Side-chain swaps in a minibinder against a Pseudonocardiaceae cupin domain

The surface covered by the binder was a largely hydrophobic patch of β-strands, bordered by loops bearing polar and charged residues, on a cupin domain from Pseudonocardiaceae. The binder was a helical protein of 83 residues. All structures and binding effects were computed, not measured, and may be mistaken.

Target sequence: MDAEPITFLGRPLGPSFRSRTVTIRPGGTRPYEEAEWRDALVVVECGAVVVECQAGGRRTFRSGEVLWLTGMGVRALHNEGQESAVLVAVSRRAAEQD

Starting binder sequence: SNEDYAEMERVVKLVAEKGYPEEAERLKRIFEEYPGVFERWIKTKNGRGLLRKLLSLIKEAVKDKDRALLRIFIAAMKKFAKQ

Predicted starting complex, target first:
Amino acid sequence: MDAEPITFLGRPLGPSFRSRTVTIRPGGTRPYEEAEWRDALVVVECGAVVVECQAGGRRTFRSGEVLWLTGMGVRALHNEGQESAVLVAVSRRAAEQD
Amino acid sequence: SNEDYAEMERVVKLVAEKGYPEEAERLKRIFEEYPGVFERWIKTKNGRGLLRKLLSLIKEAVKDKDRALLRIFIAAMKKFAKQ
């Protein structure tokens, strides 16, 4: 069964949402800051990223996969590949409450 | 936790009532195909957070009348349940 790809690249979002694009260069590492990823649906749009947790666990996420990093205890995001890793984080605007 | 199951059901009905019956059926099937996953999500702080935010994203897409975004958020729900 084929799954449709999930992508936000080039997609304008309505006023209820915000998005951030994060690019990690080949071989690069981005230290994790909870505020950057809190309450966001994250999609790997290009490449792959390795999520390293404080407890030492690691998991690789590739293009088309989704991440929910909030509360996972992430230490860092690594791009161990040779292409840029592009992630898009989508959330509701902070002024709205659940 | 009874509130989370009620919200899941309420969101399926809302999606259908607002003119998206195919999307509502897809969402309902996701909840039915992965009942153990959603039970675990509801029982953990992190899983409840994920579930509640995905449901809120779906409700906002419906409020914005954005069928394409609604489909993306439902697909994301399924992807998380499979992962």

On binder helix 4, L50 and K53 lay against target W68, and L57 against target F17 and L41, while E60 and D64 hydrogen-bonded to target S16. Helix 5 placed L69, I72, F73, A76 and F80 across target F8, F17, L41 and V66. Each design was compared with the baseline, the best design up to that point, beginning with the starting sequence. All swaps refer to binder residues.

Design 1. The pair L50Y and A76L was predicted to be strongly deleterious. Binder L50 had touched target W68, and A76 target L41, but the variant could not be placed reliably on the target. Crowding by either larger side chain was possible, though no new contacts were available to check this.

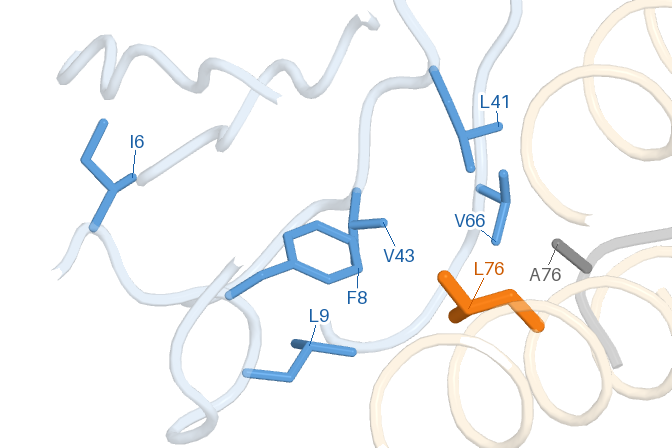
A76L near target F8, L41 and V66, with the old side chain in gray, the new one in orange and target residues in blue. Dashes in these pictures mark polar contacts in a single prediction; some don't hold up in repeat predictions, and the text doesn't count them.

Design 2. K53I was predicted to be beneficial and became the baseline. The lysine had contacted target D39 and W68, whereas isoleucine, in a shifted pose, met F17, W68, S91 and R92. Binder N46 gained hydrogen bonds to target W68 and the T70 backbone, although binder E60 and D64 lost polar contacts. A shorter, uncharged side chain probably suited a site flanked by aromatic rings and an arginine.

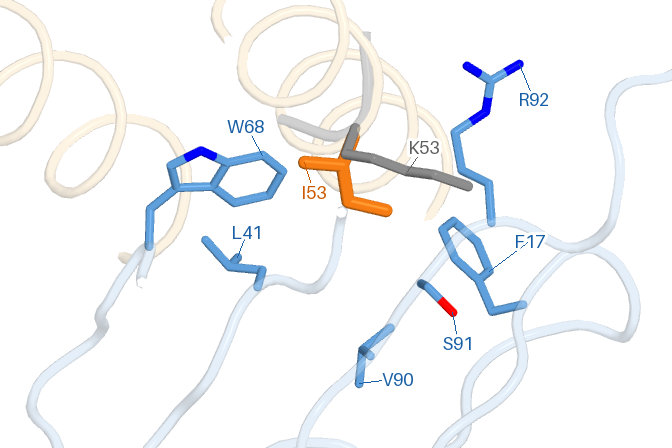
K53I among target F17, W68, S91 and R92, with the old binder superimposed on the new pose.

Design 3. Together, L50R, F73L and F80S were predicted to be severely damaging. Arginine stayed against target W68, but position 73 lost target L41, and serine kept none of the contacts of F80 with target L41, V66, L67 and W68. Reduced hydrophobic coverage was the likely cause, although no single swap could be blamed.

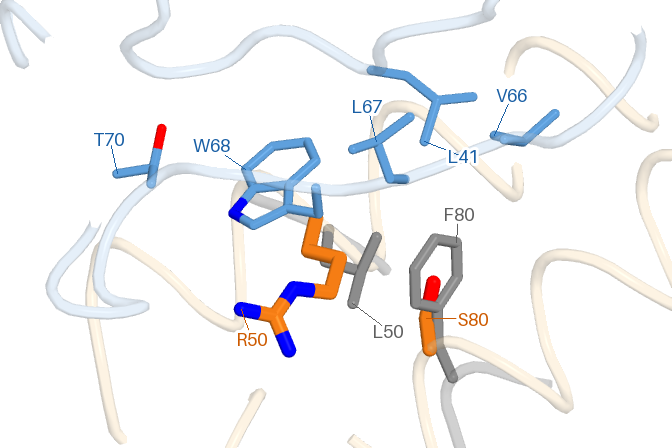
F80S and L50R with target L41, V66, L67 and W68.

Design 4. F80I alone was predicted to be deleterious. Isoleucine only grazed target L41 and W68 and no longer reached V66 or L67, and binder K79 lost a hydrogen bond to the target V66 backbone. The β-branched side chain apparently could not span the patch that the ring had covered.

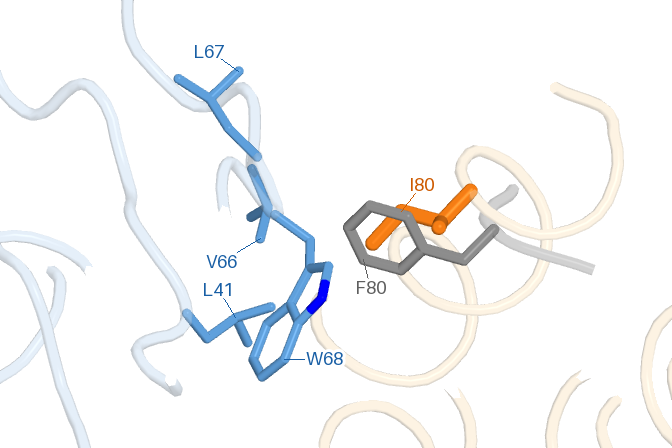
F80I with target L41, V66, L67 and W68.

Design 5. G49R with L50K was predicted to be advantageous, and both were carried forward. Where glycine had only brushed target W68, arginine formed a salt bridge with target D39. Lysine preserved the contact of position 50 with target W68, as its long aliphatic stem allows. The new charge pair plausibly helped, but the pose also shifted and binder E60 regained its hydrogen bond to target S16.

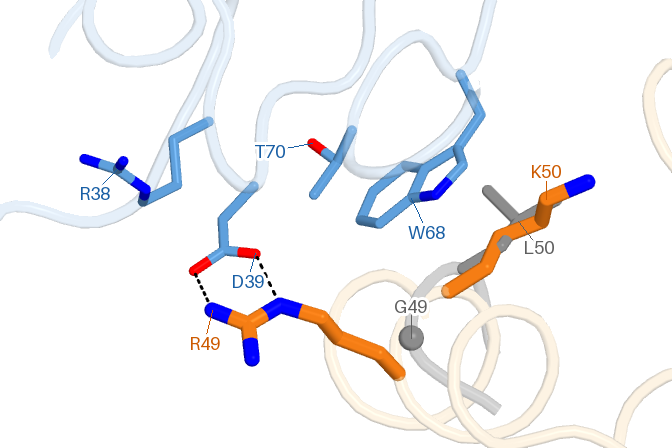
G49R and L50K near target R38, D39 and W68, with the old binder superimposed on the new pose.

Design 6. The combination of K50L, I53T and S56L was predicted to be neutral and was not retained. Positions 50 and 53 both stayed on target W68, though threonine lost target D39. Leucine at 56 still touched target R92 but could not replace the serine's hydrogen bond. New contacts from binder R49 to target W68 and T70 may have offset these losses.

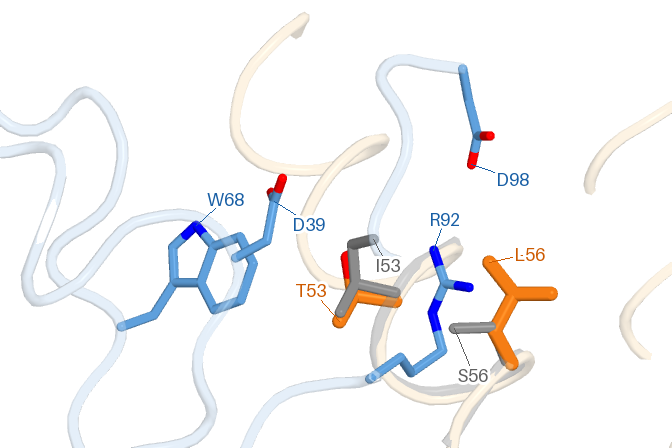
I53T and S56L with target D39, W68 and R92.

Design 7. Introducing K50E, A61I and K79L was predicted to be highly damaging. In the baseline, K50 rested on target W68, A61 skimmed target F17, and K79 lay along target I6 and V66. The variant yielded no dependable binding arrangement, so its contacts could not explain the result.

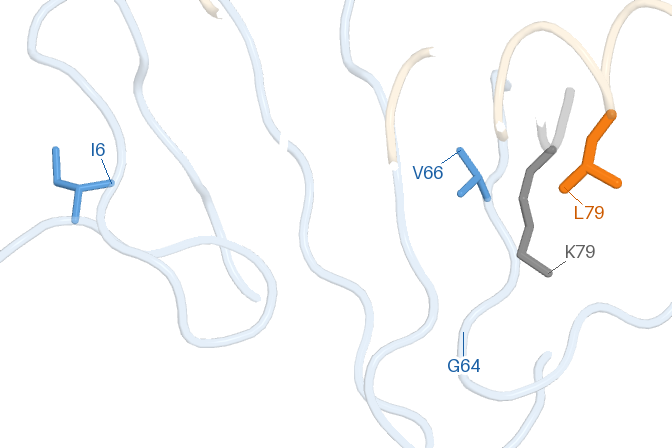
K79L near target I6, G64 and V66.

Design 8. D64N, I72F and Q83F were jointly predicted to be strongly deleterious. Asparagine kept the hydrogen bond to target S16. F72 left target I6 and R11 for L9, L41, V43 and V66, while F83 traded a hydrogen bond to the target V66 backbone for contact with R59. Binder N46 also lost its hydrogen bonds. The added hydrophobic contact apparently did not compensate for disruption elsewhere.

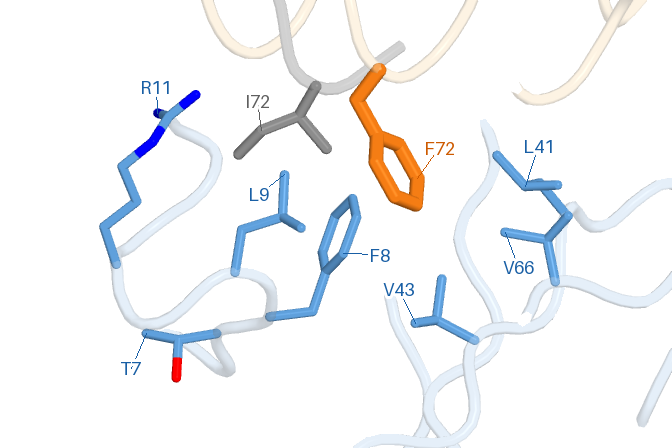
I72F among target F8, L9, R11, L41, V43 and V66.

Design 9. K50I paired with L57F was predicted to be damaging. Isoleucine remained on target W68, while the ring at 57 kept target F17 and S91 but exchanged L41 for V90 and R92. The hydrogen bonds of binder N46 disappeared, suggesting that one or both swaps altered the seating of helix 4.

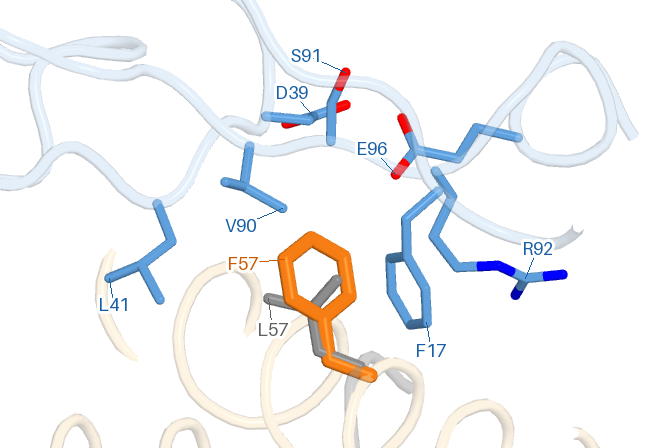
L57F among target F17, L41, V90, S91 and R92.

Design 10. The swaps R49N and Q83Y were predicted to be deleterious. Asparagine reduced the salt bridge with target D39 to a hydrogen bond, whereas tyrosine kept the bond to the target V66 backbone and also leaned on that residue. Either the lost charge pair or the added bulk at the binder's terminus could have been responsible.

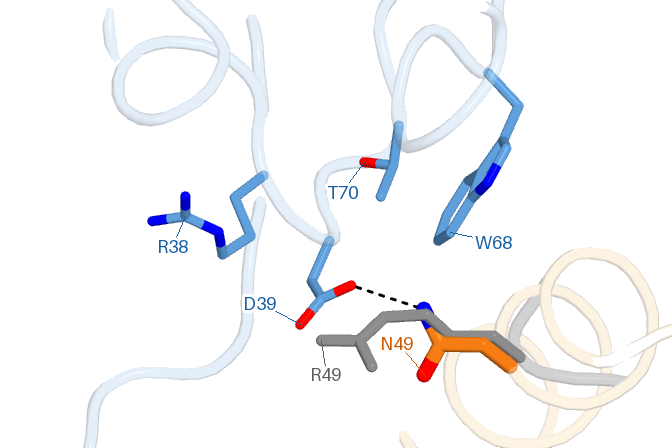
R49N near target R38, D39 and W68.

Design 11. I53T, E60G and A75T were predicted to be beneficial as a set, giving a new baseline. T53 kept target W68 but released D39, and T75 touched target I6 as alanine had. Glycine gave up the glutamate's hydrogen bond to target S16 and most of its contact with F17 and R92. Binder R49 settled against target W68 and T70, but it had also done so in design 6, so the contacts did not readily explain the gain.

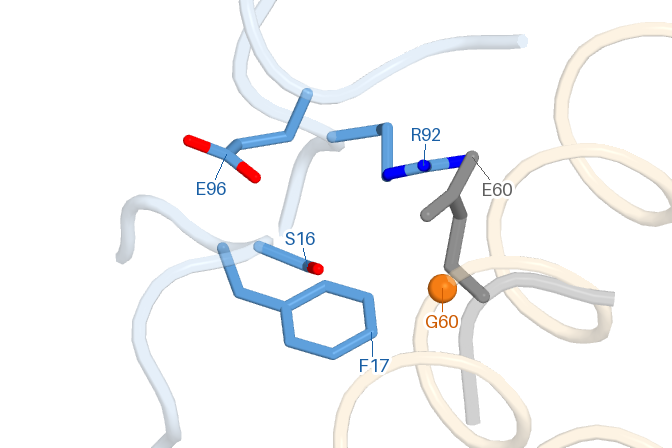
E60G near target S16, F17, R92 and E96.

Design 12. R49S with I72W was predicted to be tolerated, leaving the baseline unchanged. Serine hydrogen-bonded to target D39 but lacked the arginine's salt bridge and its contacts with W68 and T70. Tryptophan kept target F8 and left R11 for L9, L41 and V43. A hydrophobic gain may have balanced a polar loss, or both effects may have been small.

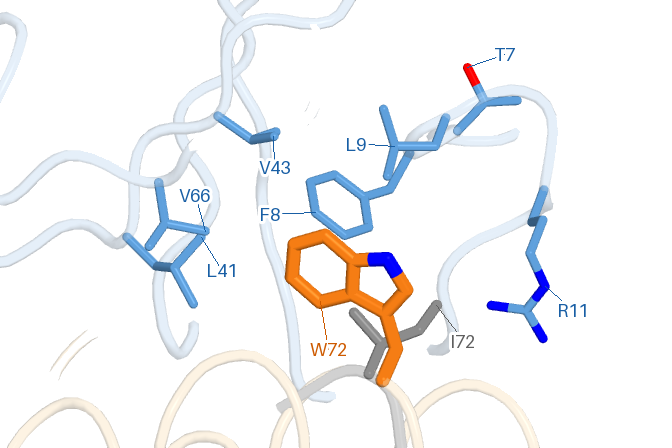
I72W among target F8, L9, R11, L41 and V43.

Design 13. The effect of N46V and S56A was predicted to be neutral, and neither was kept. Valine replaced the hydrogen bonds to target W68 and T70 with a contact to G71. Alanine lost the serine's side-chain bond to target R92 but retained the one from the binder backbone. Neither polar side chain appeared essential.

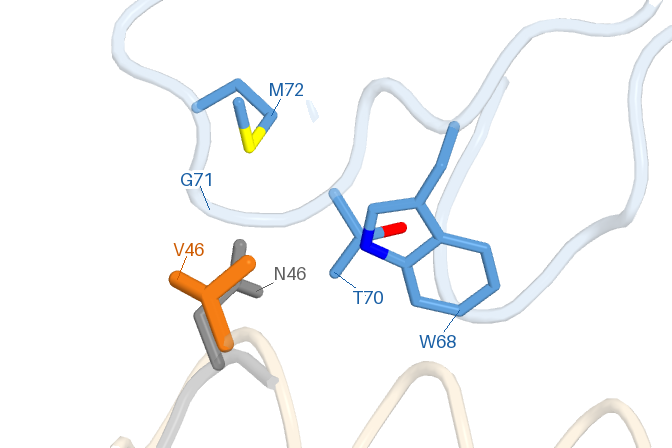
N46V near target W68, T70 and G71.

Design 14. K82N was predicted to be neutral, and the baseline stood. The lysine had made only marginal contact with target D2, and asparagine made no lasting contact, consistent with a position peripheral to the interface.

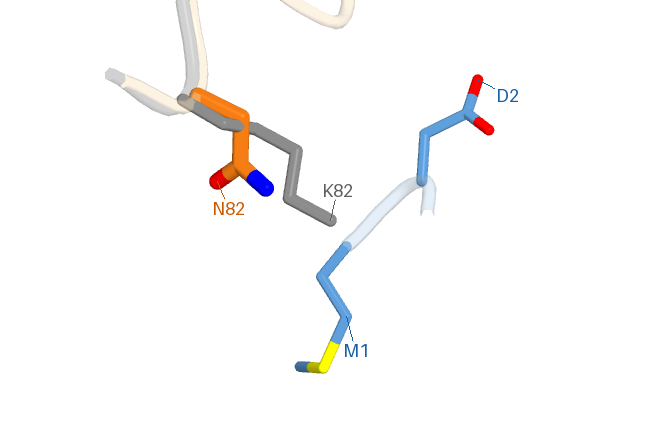
K82N with target M1 and D2.

Design 15. Combining L57R, G60N and D64E was predicted to be severely deleterious. Arginine lost target L41 and hydrogen-bonded to the backbone of target D39 and V90. N60 lay against target S16 and F17, and E64 kept the aspartate's bonds to S16. Binder S56 lost its backbone bond to target R92. Placing a charge in the leucine's hydrophobic site may have cost more than the new bonds returned, although that swap was not isolated.

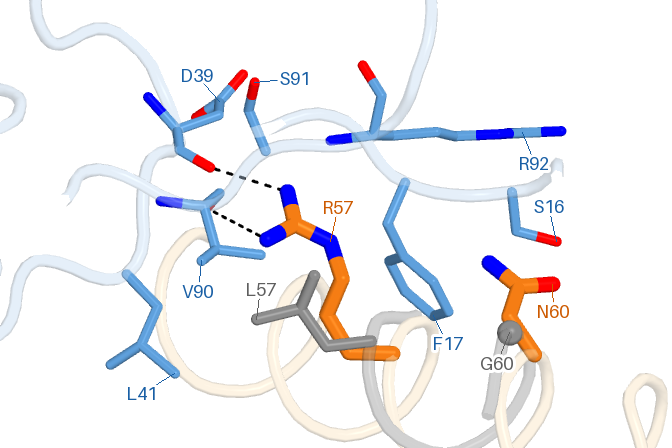
L57R and G60N among target S16, F17, D39, L41 and V90.

Design 16. D64M and F80L were predicted to be tolerated but were not adopted. Methionine stayed against target G14, P15 and S16 without the aspartate's hydrogen bonds. Leucine lost target L41 and W68 yet held V66 and L67. Serine and isoleucine at 80 had both lost V66 and L67, suggesting that these were the more important partners.

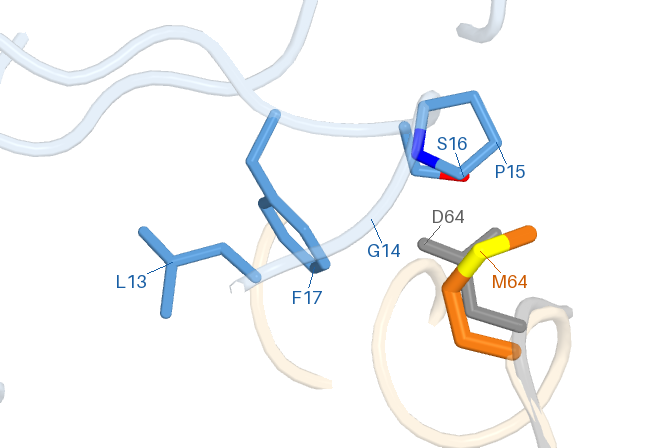
D64M beside target G14, P15 and S16.

Design 17. N46V, this time with M77L, was predicted to be neutral and was not carried forward. Valine again exchanged the asparagine's hydrogen bonds for contact with target G71, and neither side chain at 77 consistently engaged the target.

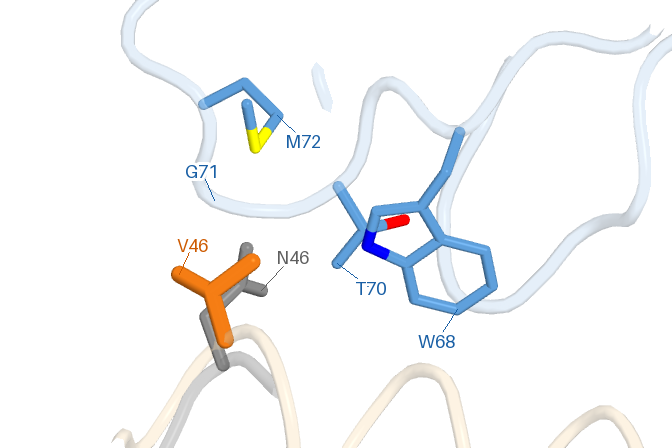
N46V with target W68, T70, G71 and M72.

Design 18. K59R plus F73Y was predicted to be tolerated, without displacing the baseline. Either basic residue at 59 scarcely reached target R92. Tyrosine lost target V90 but preserved F8, F17 and L41, so the aromatic ring probably did much the same work.

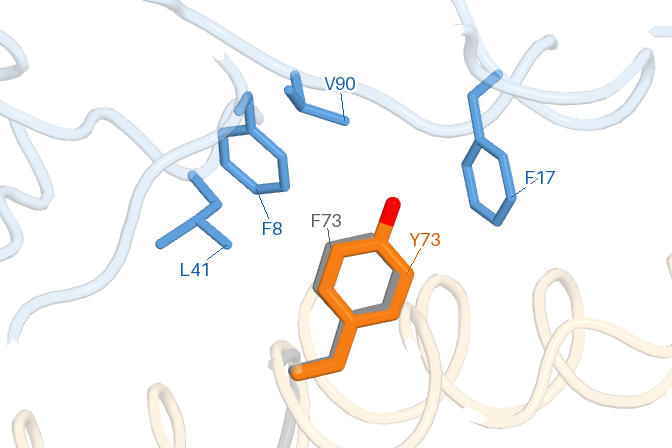
F73Y among target F8, F17, L41 and V90.

Design 19. The single swap S56H was predicted to be neutral and was not retained. Histidine reproduced the serine's backbone and side-chain hydrogen bonds to target R92, and its extra contact with that residue brought no evident advantage.

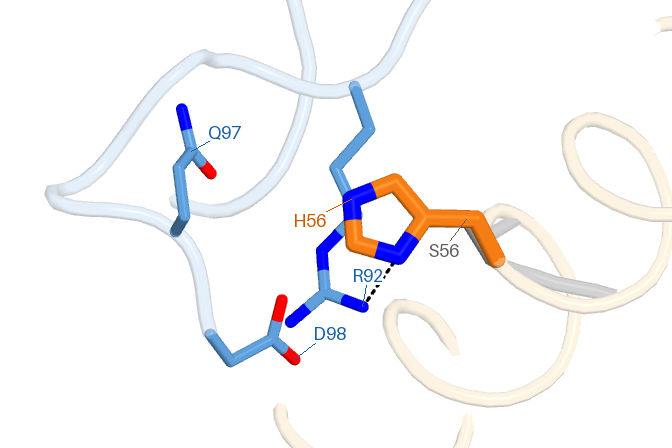
S56H near target R92, Q97 and D98.

Design 11 was the best overall and was predicted to bind far better than the starting sequence, from which it differed by G49R, L50K, K53T, E60G and A75T. Its interface was modelled with confidence.

Final binder sequence: SNEDYAEMERVVKLVAEKGYPEEAERLKRIFEEYPGVFERWIKTKNGRRKLRTLLSLIKGAVKDKDRALLRIFITAMKKFAKQ

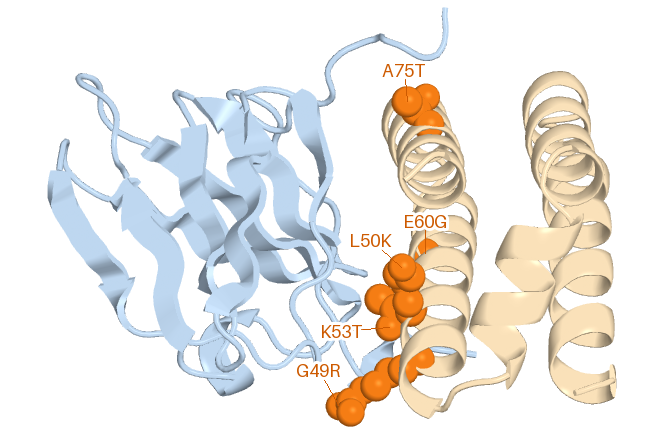
The whole final complex, with the target in pale blue, the binder in pale orange and side chains that differ from the start as orange spheres.

The predictions favored a hydrophobic binder face, formed by L57, L69, I72, F73, A76 and F80, over target F8, F17, L41 and V66 through W68. The preferred residues were leucine at 57, an aromatic ring at 73, and a side chain at 80 able to reach target V66 and L67, either phenylalanine or possibly leucine. Near target D39 and W68, the favored arrangement was arginine at 49, lysine or leucine at 50, and a compact, uncharged isoleucine or threonine at 53. Glycine at 60 and threonine at 75 were supported only as part of a set, and positions 46, 56, 59 and 82 appeared permissive.

The clearest choices to avoid were lysine at 53 and isoleucine at 80. With less certainty, because several swaps coincided, the predictions also disfavored a ring or a charge at 57, added bulk at 76, an aromatic residue at 83, and shrinking the side chains at 73 and 80 together.